The target is an acyl dehydratase from Actinomycetes.

Target sequence: MEPLYFEDYQDGQWIETPRRTVTDYEISAFVTLCGFLTPTFTDLEYVSRPEHYSGRIAPGMLTLSLAEGLILAAGVTRGTGLALMELTPAWKAPVYAGDTIYTEINFVSKRLTSKGDRGVVKTNNVVRNTKGDIVATYSSTRMIKSRTFGTSGPEEGGQ

Starting minibinder: SFEEEEKAVAEKIKKKLKKLARLAAKPGVDVKKLIRELKKLLKKVLKAKEKFGPKAIWFVFETITRRIIYKAKNGKRLTKAELKQILRWIDSQ

Predicted starting complex, target first:
């Protein structure tokens, strides 16, 4: 889709991202890269005990990272995203290797900065599997370019 | 208690949001009045979030309320499928 500038966001608007399958490779790579070296993520026999989980589980932080990757894949912030400022996540269900997920991006509010060439945009994001279950939710705050970005005048640039 | 107050506020908001969602799916509804009622409810949800903290229930109520306002402002009703999904999401709280 076309990227959204600050002016394009409408209160209550929502967008769905592409889908992706969470793979065993991504879980192993994330666990190894980030040091999540604990039986829940490294010992399939331990994690698959009846009182634990049903198999190879993704760390909650991986699920959150993949959800952000899906927003990027949707192209919503391509060339318009300046910074990710805040996230407030909640995890609702386990995500296993083989699960397919996508994200709903729900626009909540926006506020232009005093510089006027960028603004703060808040979204409520819902991560779902293809069965329709909610696996995670998170609120996000992003700095987004206005269409006037780079034309605010020299007083903000310090020159 | 604080927990009893939170539960009572959540039940009031839940019931009202379900009622307004059902109205938003009906033909011939007074759209201006519907938006006014939804905006009042949104204020209550935001006040509850400030008072009780940024919990999942307030996230859900806020998100749904804003979606319905958006559709109403654009002259659109909730479809039967959208209403069913919304009611399930509310009831899961």
């Amino acid at each position: 889709m076309e990227p959204l500038y600050f002016e394009d966001y409408q209160d209550g608007q929502w967008i769905e991202t592409p889908r992706r399958t969470v793979t065993d490779y991504e879980i192993s790579a994330f666990v190894t890269l980030c040091g999540f070296l604990t039986p829940t993520f490294t010992d399939l026999e331990y994690v698959s005990r009846p009182e634990h989980y049903s198999g190879r589980i993704a760390p909650g932080m991986l699920t959150l990272s993949l959800a952000e990757g899906l927003i990027l894949a949707a192209g919503v912030t391509r060339g318009t995203g300046l910074a990710l400022m805040e996230l407030t996540p909640a995890w609702k269900a386990p995500v296993y290797a083989g699960d397919t997920i996508y994200t709903e991006i729900n626009f909540v509010s926006k506020r232009l900065t005093s510089k006027g060439d960028r603004g703060v945009v808040k979204t409520n994001n819902v991560v779902r599997n293809t069965k329709g279950d909610i696996v995670a939710t998170y609120s996000s705050t992003r700095m987004i370019k206005s269409r006037t970005f780079g034309t605010s005048g020299p007083e903000e640039g310090g020159q | 208690s604080f927990e009893e107050e939170e539960k009572a506020v959540a039940e009031k908001i839940k019931k009202k949001l379900k009622k307004l969602a059902r109205l938003a799916a009906k033909p011939g509804v007074d759209v201006k009045k519907l938006i006014r009622e939804l905006k009042k409810l949104l204020k209550k949800v935001l006040k509850a979030k400030e008072k009780f903290g940024p919990k999942a229930i307030w996230f859900v109520f806020e998100t749904i309320t804003r979606r319905i306002i958006y559709k109403a402002k654009n002259g659109k009703r909730l479809t039967k499928a959208e209403l069913k999904q919304i009611l399930r999401w509310i009831d899961s709280q």

None of these binders has been made or tested, so every structure and every effect on binding is a prediction.

Our first trial is Y70E. In the starting design, Y70 sits on helix 3 and lies against the target's Q10, D11, G12 and Q13. The variant's predicted grip on the target is far looser than before, and it has no reliable bound position. Losing the ring and bringing a negative charge near the target's D11 may both hurt. The start remains the template, meaning the best design so far, on which each trial is built.

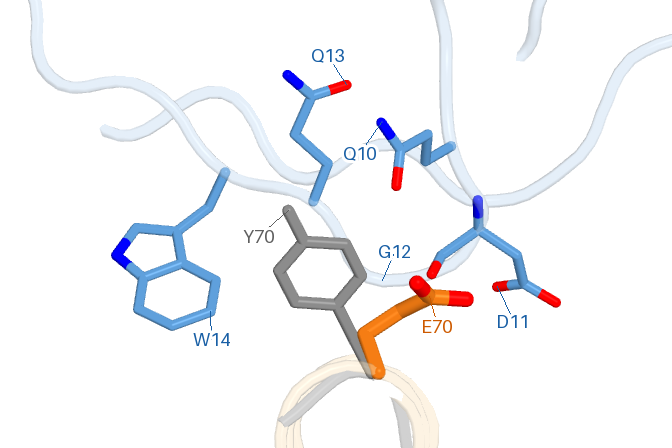
Y70E laid onto the template's pose near target Q10 through W14, with the old side chain gray, the new one orange and target residues blue. These views use one predicted model apiece and draw its polar contacts as dashes; only those that persist from model to model count as bonds in the text.

Next come P54Q and F59L together. The binder's loop residue P54 has no steady partner, while F59, on helix 3, covers target N124, N125, V126, T137 and Y138. Benchmarked against the template, this variant ranks higher for predicted binding. Q54 reaches target T88, and L59 trades target N125 and V126 for S139. Binder A56 and V60 now meet target T137 and I134, and binder E62 hydrogen-bonds to target N124, although binder R66 loses its hold on target D11 and V108. Perhaps the smaller leucine lets the helix settle closer, but we can't separate the two mutations. Both go forward.

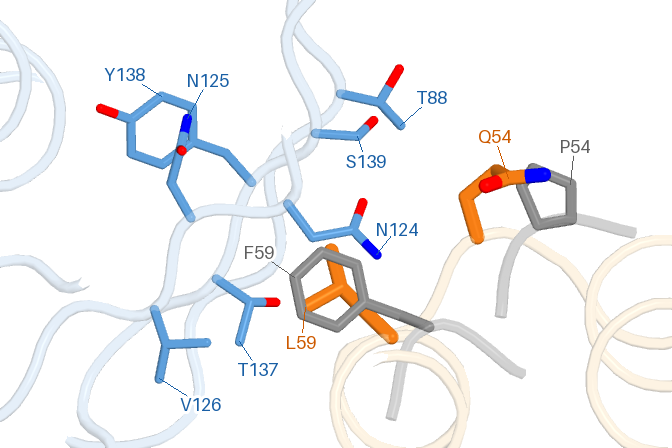
F59L and P54Q, with target T88, N124 through V126, and T137 through S139.

Now take K55I with L59H. K55, in the binder's loop, only grazes target A90, whereas L59 rests on target N124, T137, Y138 and S139. The predicted consequence is greatly weakened binding. No dependable complex emerges, possibly because a polar ring fits poorly where leucine sat.

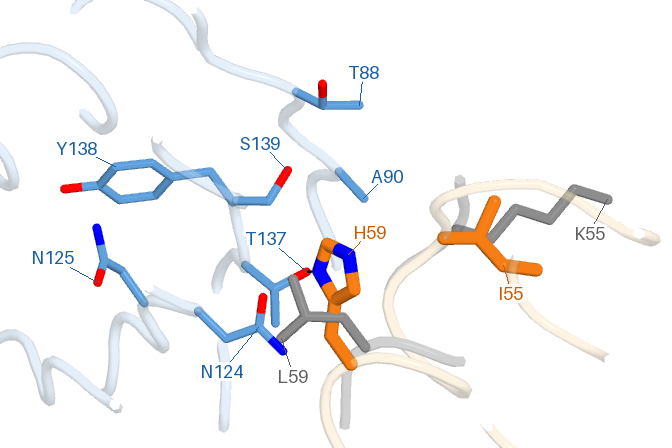
L59H and K55I among target residues including A90, N124 and Y138.

R67L changes a helix 3 arginine that lies against target W14, forms a salt bridge with target E104 and hydrogen-bonds to target N106. With this mutation, affinity is expected to fall sharply. The binder can't be placed with confidence, presumably because leucine supplies neither the charge nor the hydrogen bond.

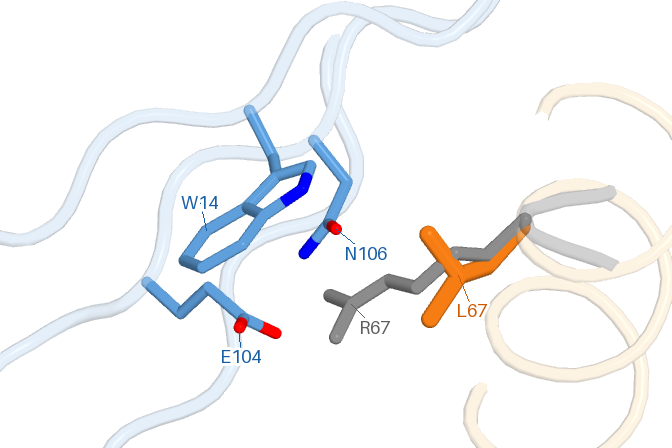
R67L laid onto the template's pose beside target W14, E104 and N106.

We then pair L59R with R66K. L59 sits on the target strands around N124 and Y138, and its helix neighbor R66 just brushes target V108. Against the template, the pair is predicted to bind far more weakly, with no settled pose. Since lysine is a conservative swap, the likelier culprit is a long, charged arginine in a close-packed spot.

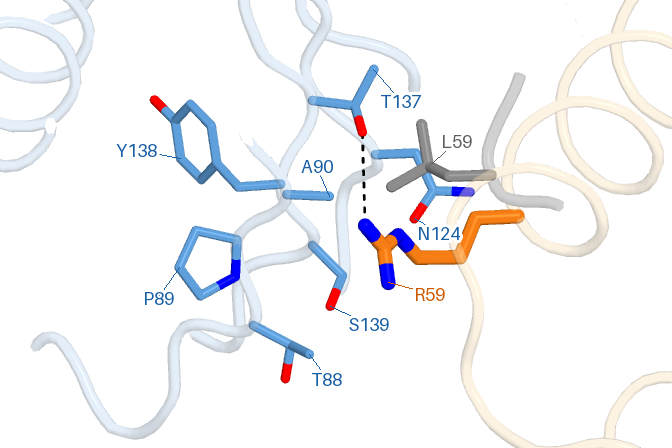
L59R with target T88 through A90, N124, and T137 through S139.

R67V again replaces the arginine that engages target W14, E104 and N106. The modelled grip is much looser than the template's, and no clear binding position appears. Valine, like leucine, is nonpolar and shorter than arginine, which suggests that this site needs reach and a charged tip.

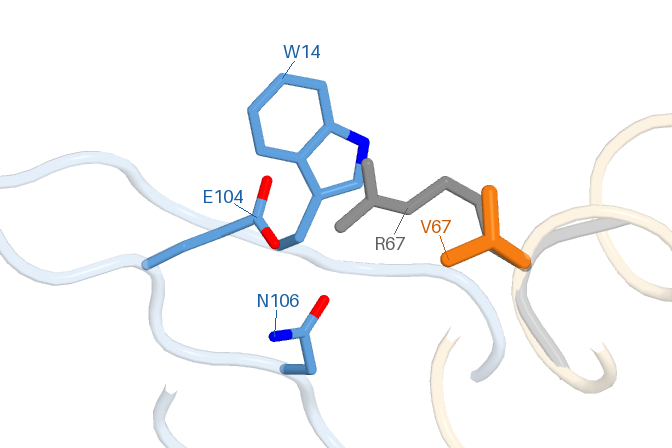
R67V overlaid on the template's pose, with target W14, E104 and N106.

Y70R replaces the tyrosine that, in this template, touches target D11 and G12. Compared with the template, the variant ranks far lower for predicted binding and lacks a trustworthy pose. You might expect arginine to pair with the target's D11, but both charges have now fared badly, so repulsion alone seems an incomplete explanation.

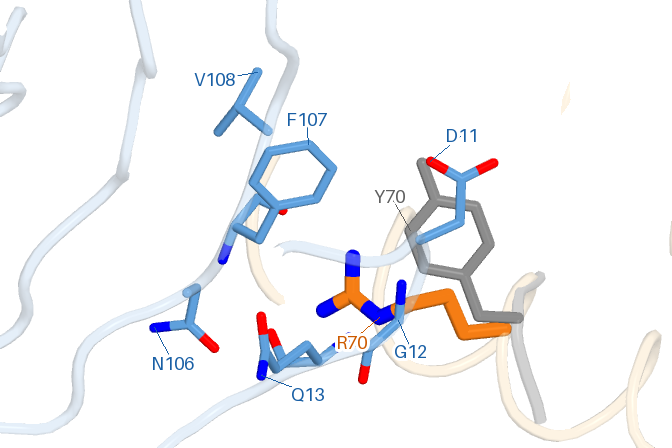
Y70R laid onto the template's pose near target D11 through Q13 and N106 through V108.

The next trial combines Q54P and T63V. Q54 touches target T88, and T63, on helix 3, leans on target N106. The computed consequence is strengthened binding. The restored proline keeps the T88 contact, V63 touches target N124 as well as N106, and binder A56 picks up target K92. Valine has threonine's shape with a methyl in place of the hydroxyl, so it may pack better here, though proline could also help by stiffening the loop. This becomes the template.

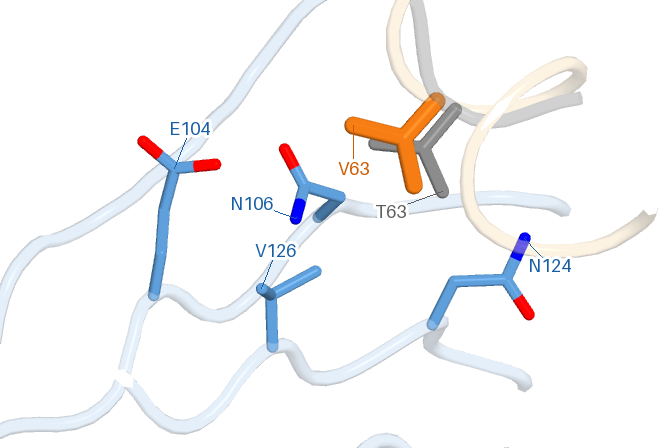
T63V with target E104, N106, N124 and V126.

A56L enlarges a helix 3 alanine that sits against target K92 and T137. With this change, predicted affinity drops steeply. L56 keeps only K92, and the binder shifts: its P54 leaves target T88, and its L59 leaves target Y138 and S139. Binder R66 and Y70 gain contacts around target D11, apparently too little compensation. The extra bulk probably pries this end of the helix away.

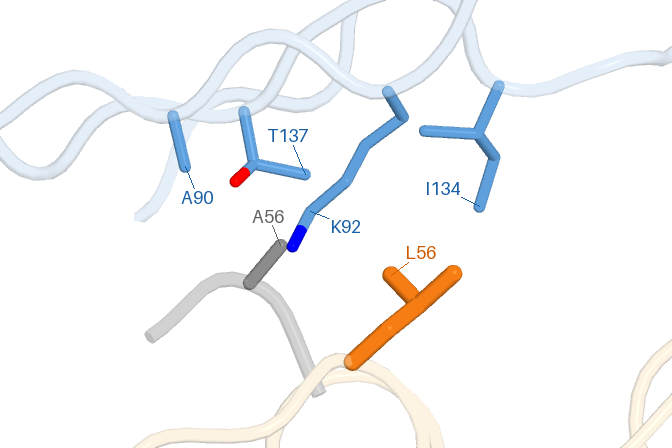
A56L with target A90, K92, I134 and T137.

Consider L59P with E62S, both on helix 3. L59 occupies its patch around target Y138, and E62 hydrogen-bonds to target N124. Relative to the template, computed binding is far weaker, and no convincing complex forms. Proline may distort the helix and serine may be too short for the hydrogen bond; either could be responsible.

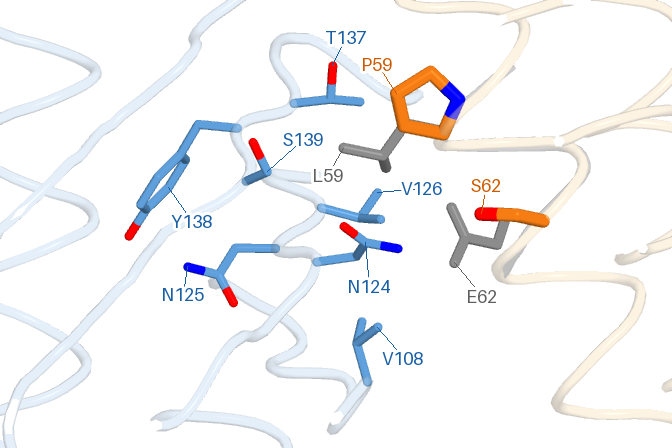
L59P and E62S laid onto the template's pose, with target residues including N124, T137 and Y138.

On helix 4, R88K alters an arginine that forms a salt bridge with target D133 and a hydrogen bond to the backbone of target K131. The predicted grip is about as tight as before. Lysine makes both interactions, so either positive side chain seems to serve. The template keeps R88.

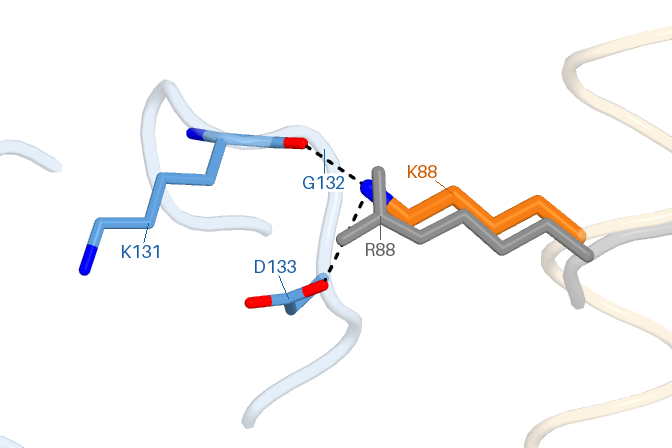
R88K beside target K131, G132 and D133.

Back on helix 3, L59F comes with E62P. Both original residues contact target N124, and the leucine also covers target T137 through S139. Benchmarked against the template, the variant ranks far lower for modelled binding, and its placement is uncertain. The starting design docks with F59, so a helix-breaking proline is the stronger suspect.

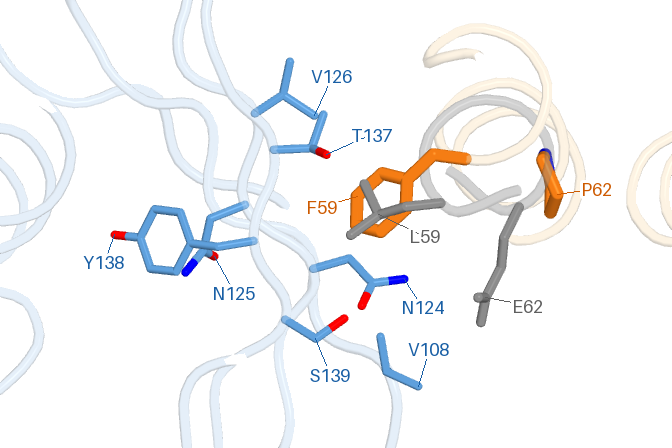
L59F and E62P with target residues including V108, N124 and Y138.

Now we try V63S and Q93E. V63 nestles against target N106 and N124, and Q93, the binder's terminal residue, hydrogen-bonds to target K92. The expected consequence is much weaker binding. S63 retains only N106, and binder W89 loses target I134, even as E93 forms a salt bridge with K92. Poorer packing from the small, polar serine may outweigh that bridge, though neither mutation is tested alone.

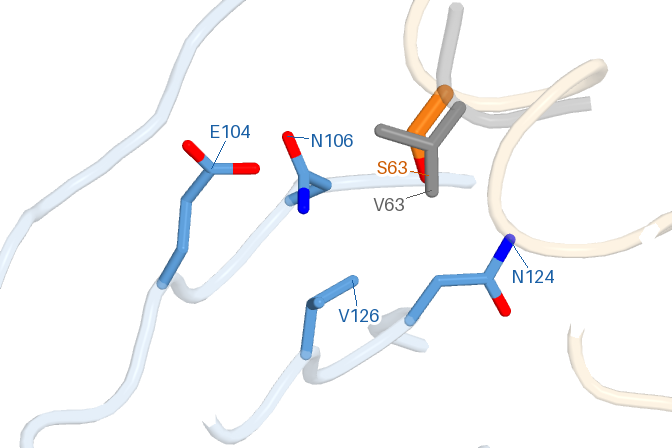
V63S with target E104, N106, N124 and V126.

Y70E returns on the current template, where the tyrosine touches target D11, G12 and W14. With this mutation, affinity is predicted to decrease greatly. This time there is a pose to inspect: E70 stays against target D11 and G12 but loses W14. Neighboring negative charges and lost aromatic packing are plausible causes.

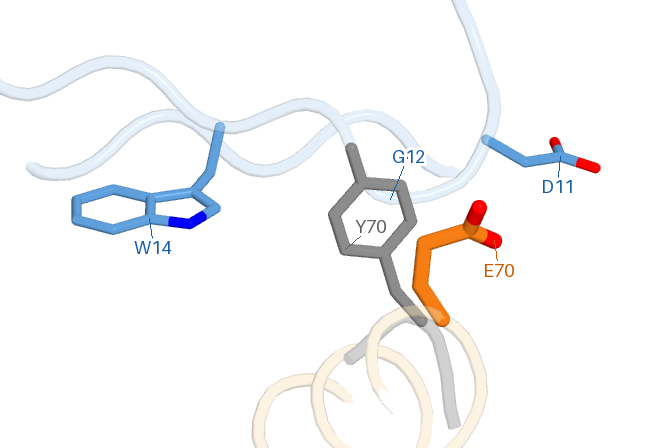
Y70E beside target D11, G12 and W14.

Y70T replaces that same tyrosine, while Q93W replaces the glutamine bonded to target K92. Versus the template, predicted binding is roughly equivalent. T70 touches only target G12, and W93 lies against target K92. That lysine gains a hydrogen bond to the backbone of binder S92 but loses binder A56, and binder R88 adds target G132. Position 70 may tolerate a small neutral residue, or the other gains may mask a loss. The template stays.

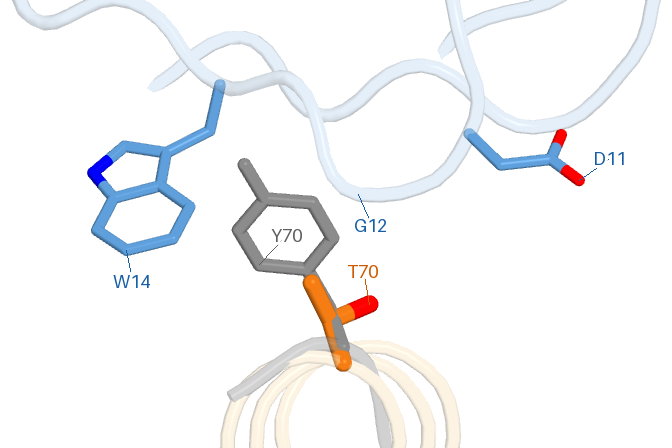
Y70T beside target D11, G12 and W14.

W89D changes a helix 4 tryptophan that rests on target R128 and I134 and hydrogen-bonds to the backbone of target G132. The variant's modelled grip is tighter than before. D89 gives up that hydrogen bond but still touches I134 and forms a salt bridge with R128. A complementary charge seems to suit the target's arginine better than a large ring does. We carry W89D forward.

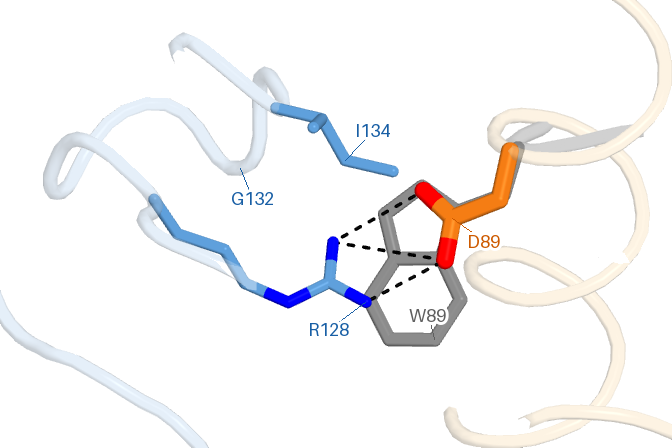
W89D with target R128, G132 and I134.

Then come L59F and D89L, replacing the leucine on target N124 and T137 through S139, and the aspartate that meets target R128 and I134. Set against the template, the variant ranks far lower for predicted binding and finds no reliable pose. Leucine can't form the salt bridge, and phenylalanine may crowd helix 3, but we can't apportion the blame.

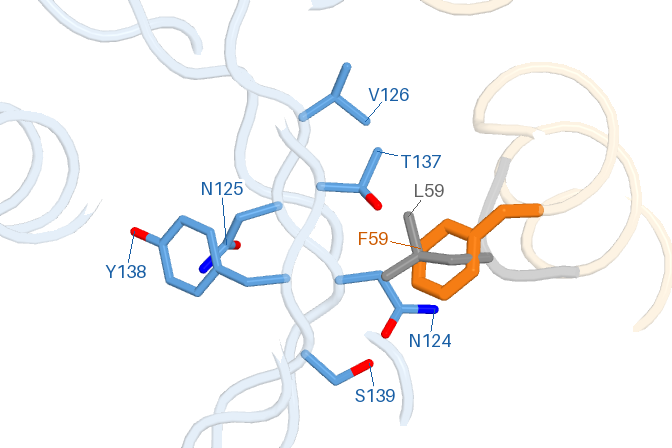
L59F with target N124 through V126 and T137 through S139.

The best design overall is therefore the template carrying F59L, T63V and W89D, with position 54 back at proline. It ranks far above the start for predicted binding, and its interface is modelled with confidence.

Final sequence: SFEEEEKAVAEKIKKKLKKLARLAAKPGVDVKKLIRELKKLLKKVLKAKEKFGPKAIWLVFEVITRRIIYKAKNGKRLTKAELKQILRDIDSQ

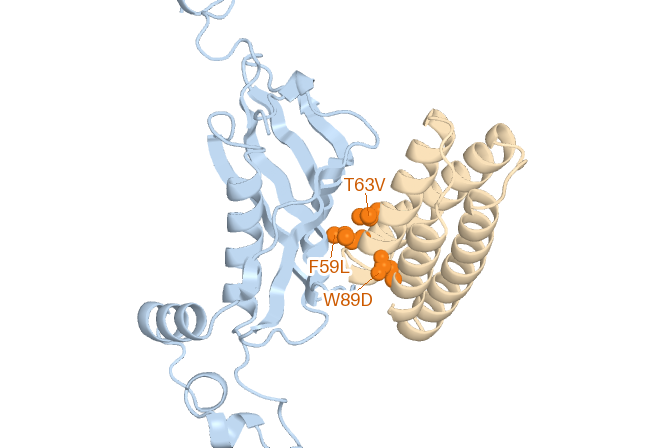
The final complex, with the target pale blue, the binder pale orange and the side chains that differ from the start as orange spheres.

So what does this target want? The predictions favor a helix 3 that lies close against the target's strands through modest nonpolar side chains: alanine at 56, leucine at 59, and valines at 60 and 63. Beside these, binder E62 hydrogen-bonds to target N124, and an arginine at 67 engages target W14, E104 and N106. Position 70 does best uncharged. On helix 4, they favor matched charges, with arginine or lysine at 88 for target D133 and aspartate at 89 for target R128.

They argue against bulk at binder position 56, short nonpolar residues at 67 and either charge at 70. Less certainly, because these mutations come in pairs, they also disfavor rings or arginine at 59, serine at 63, leucine at 89 and proline within helix 3.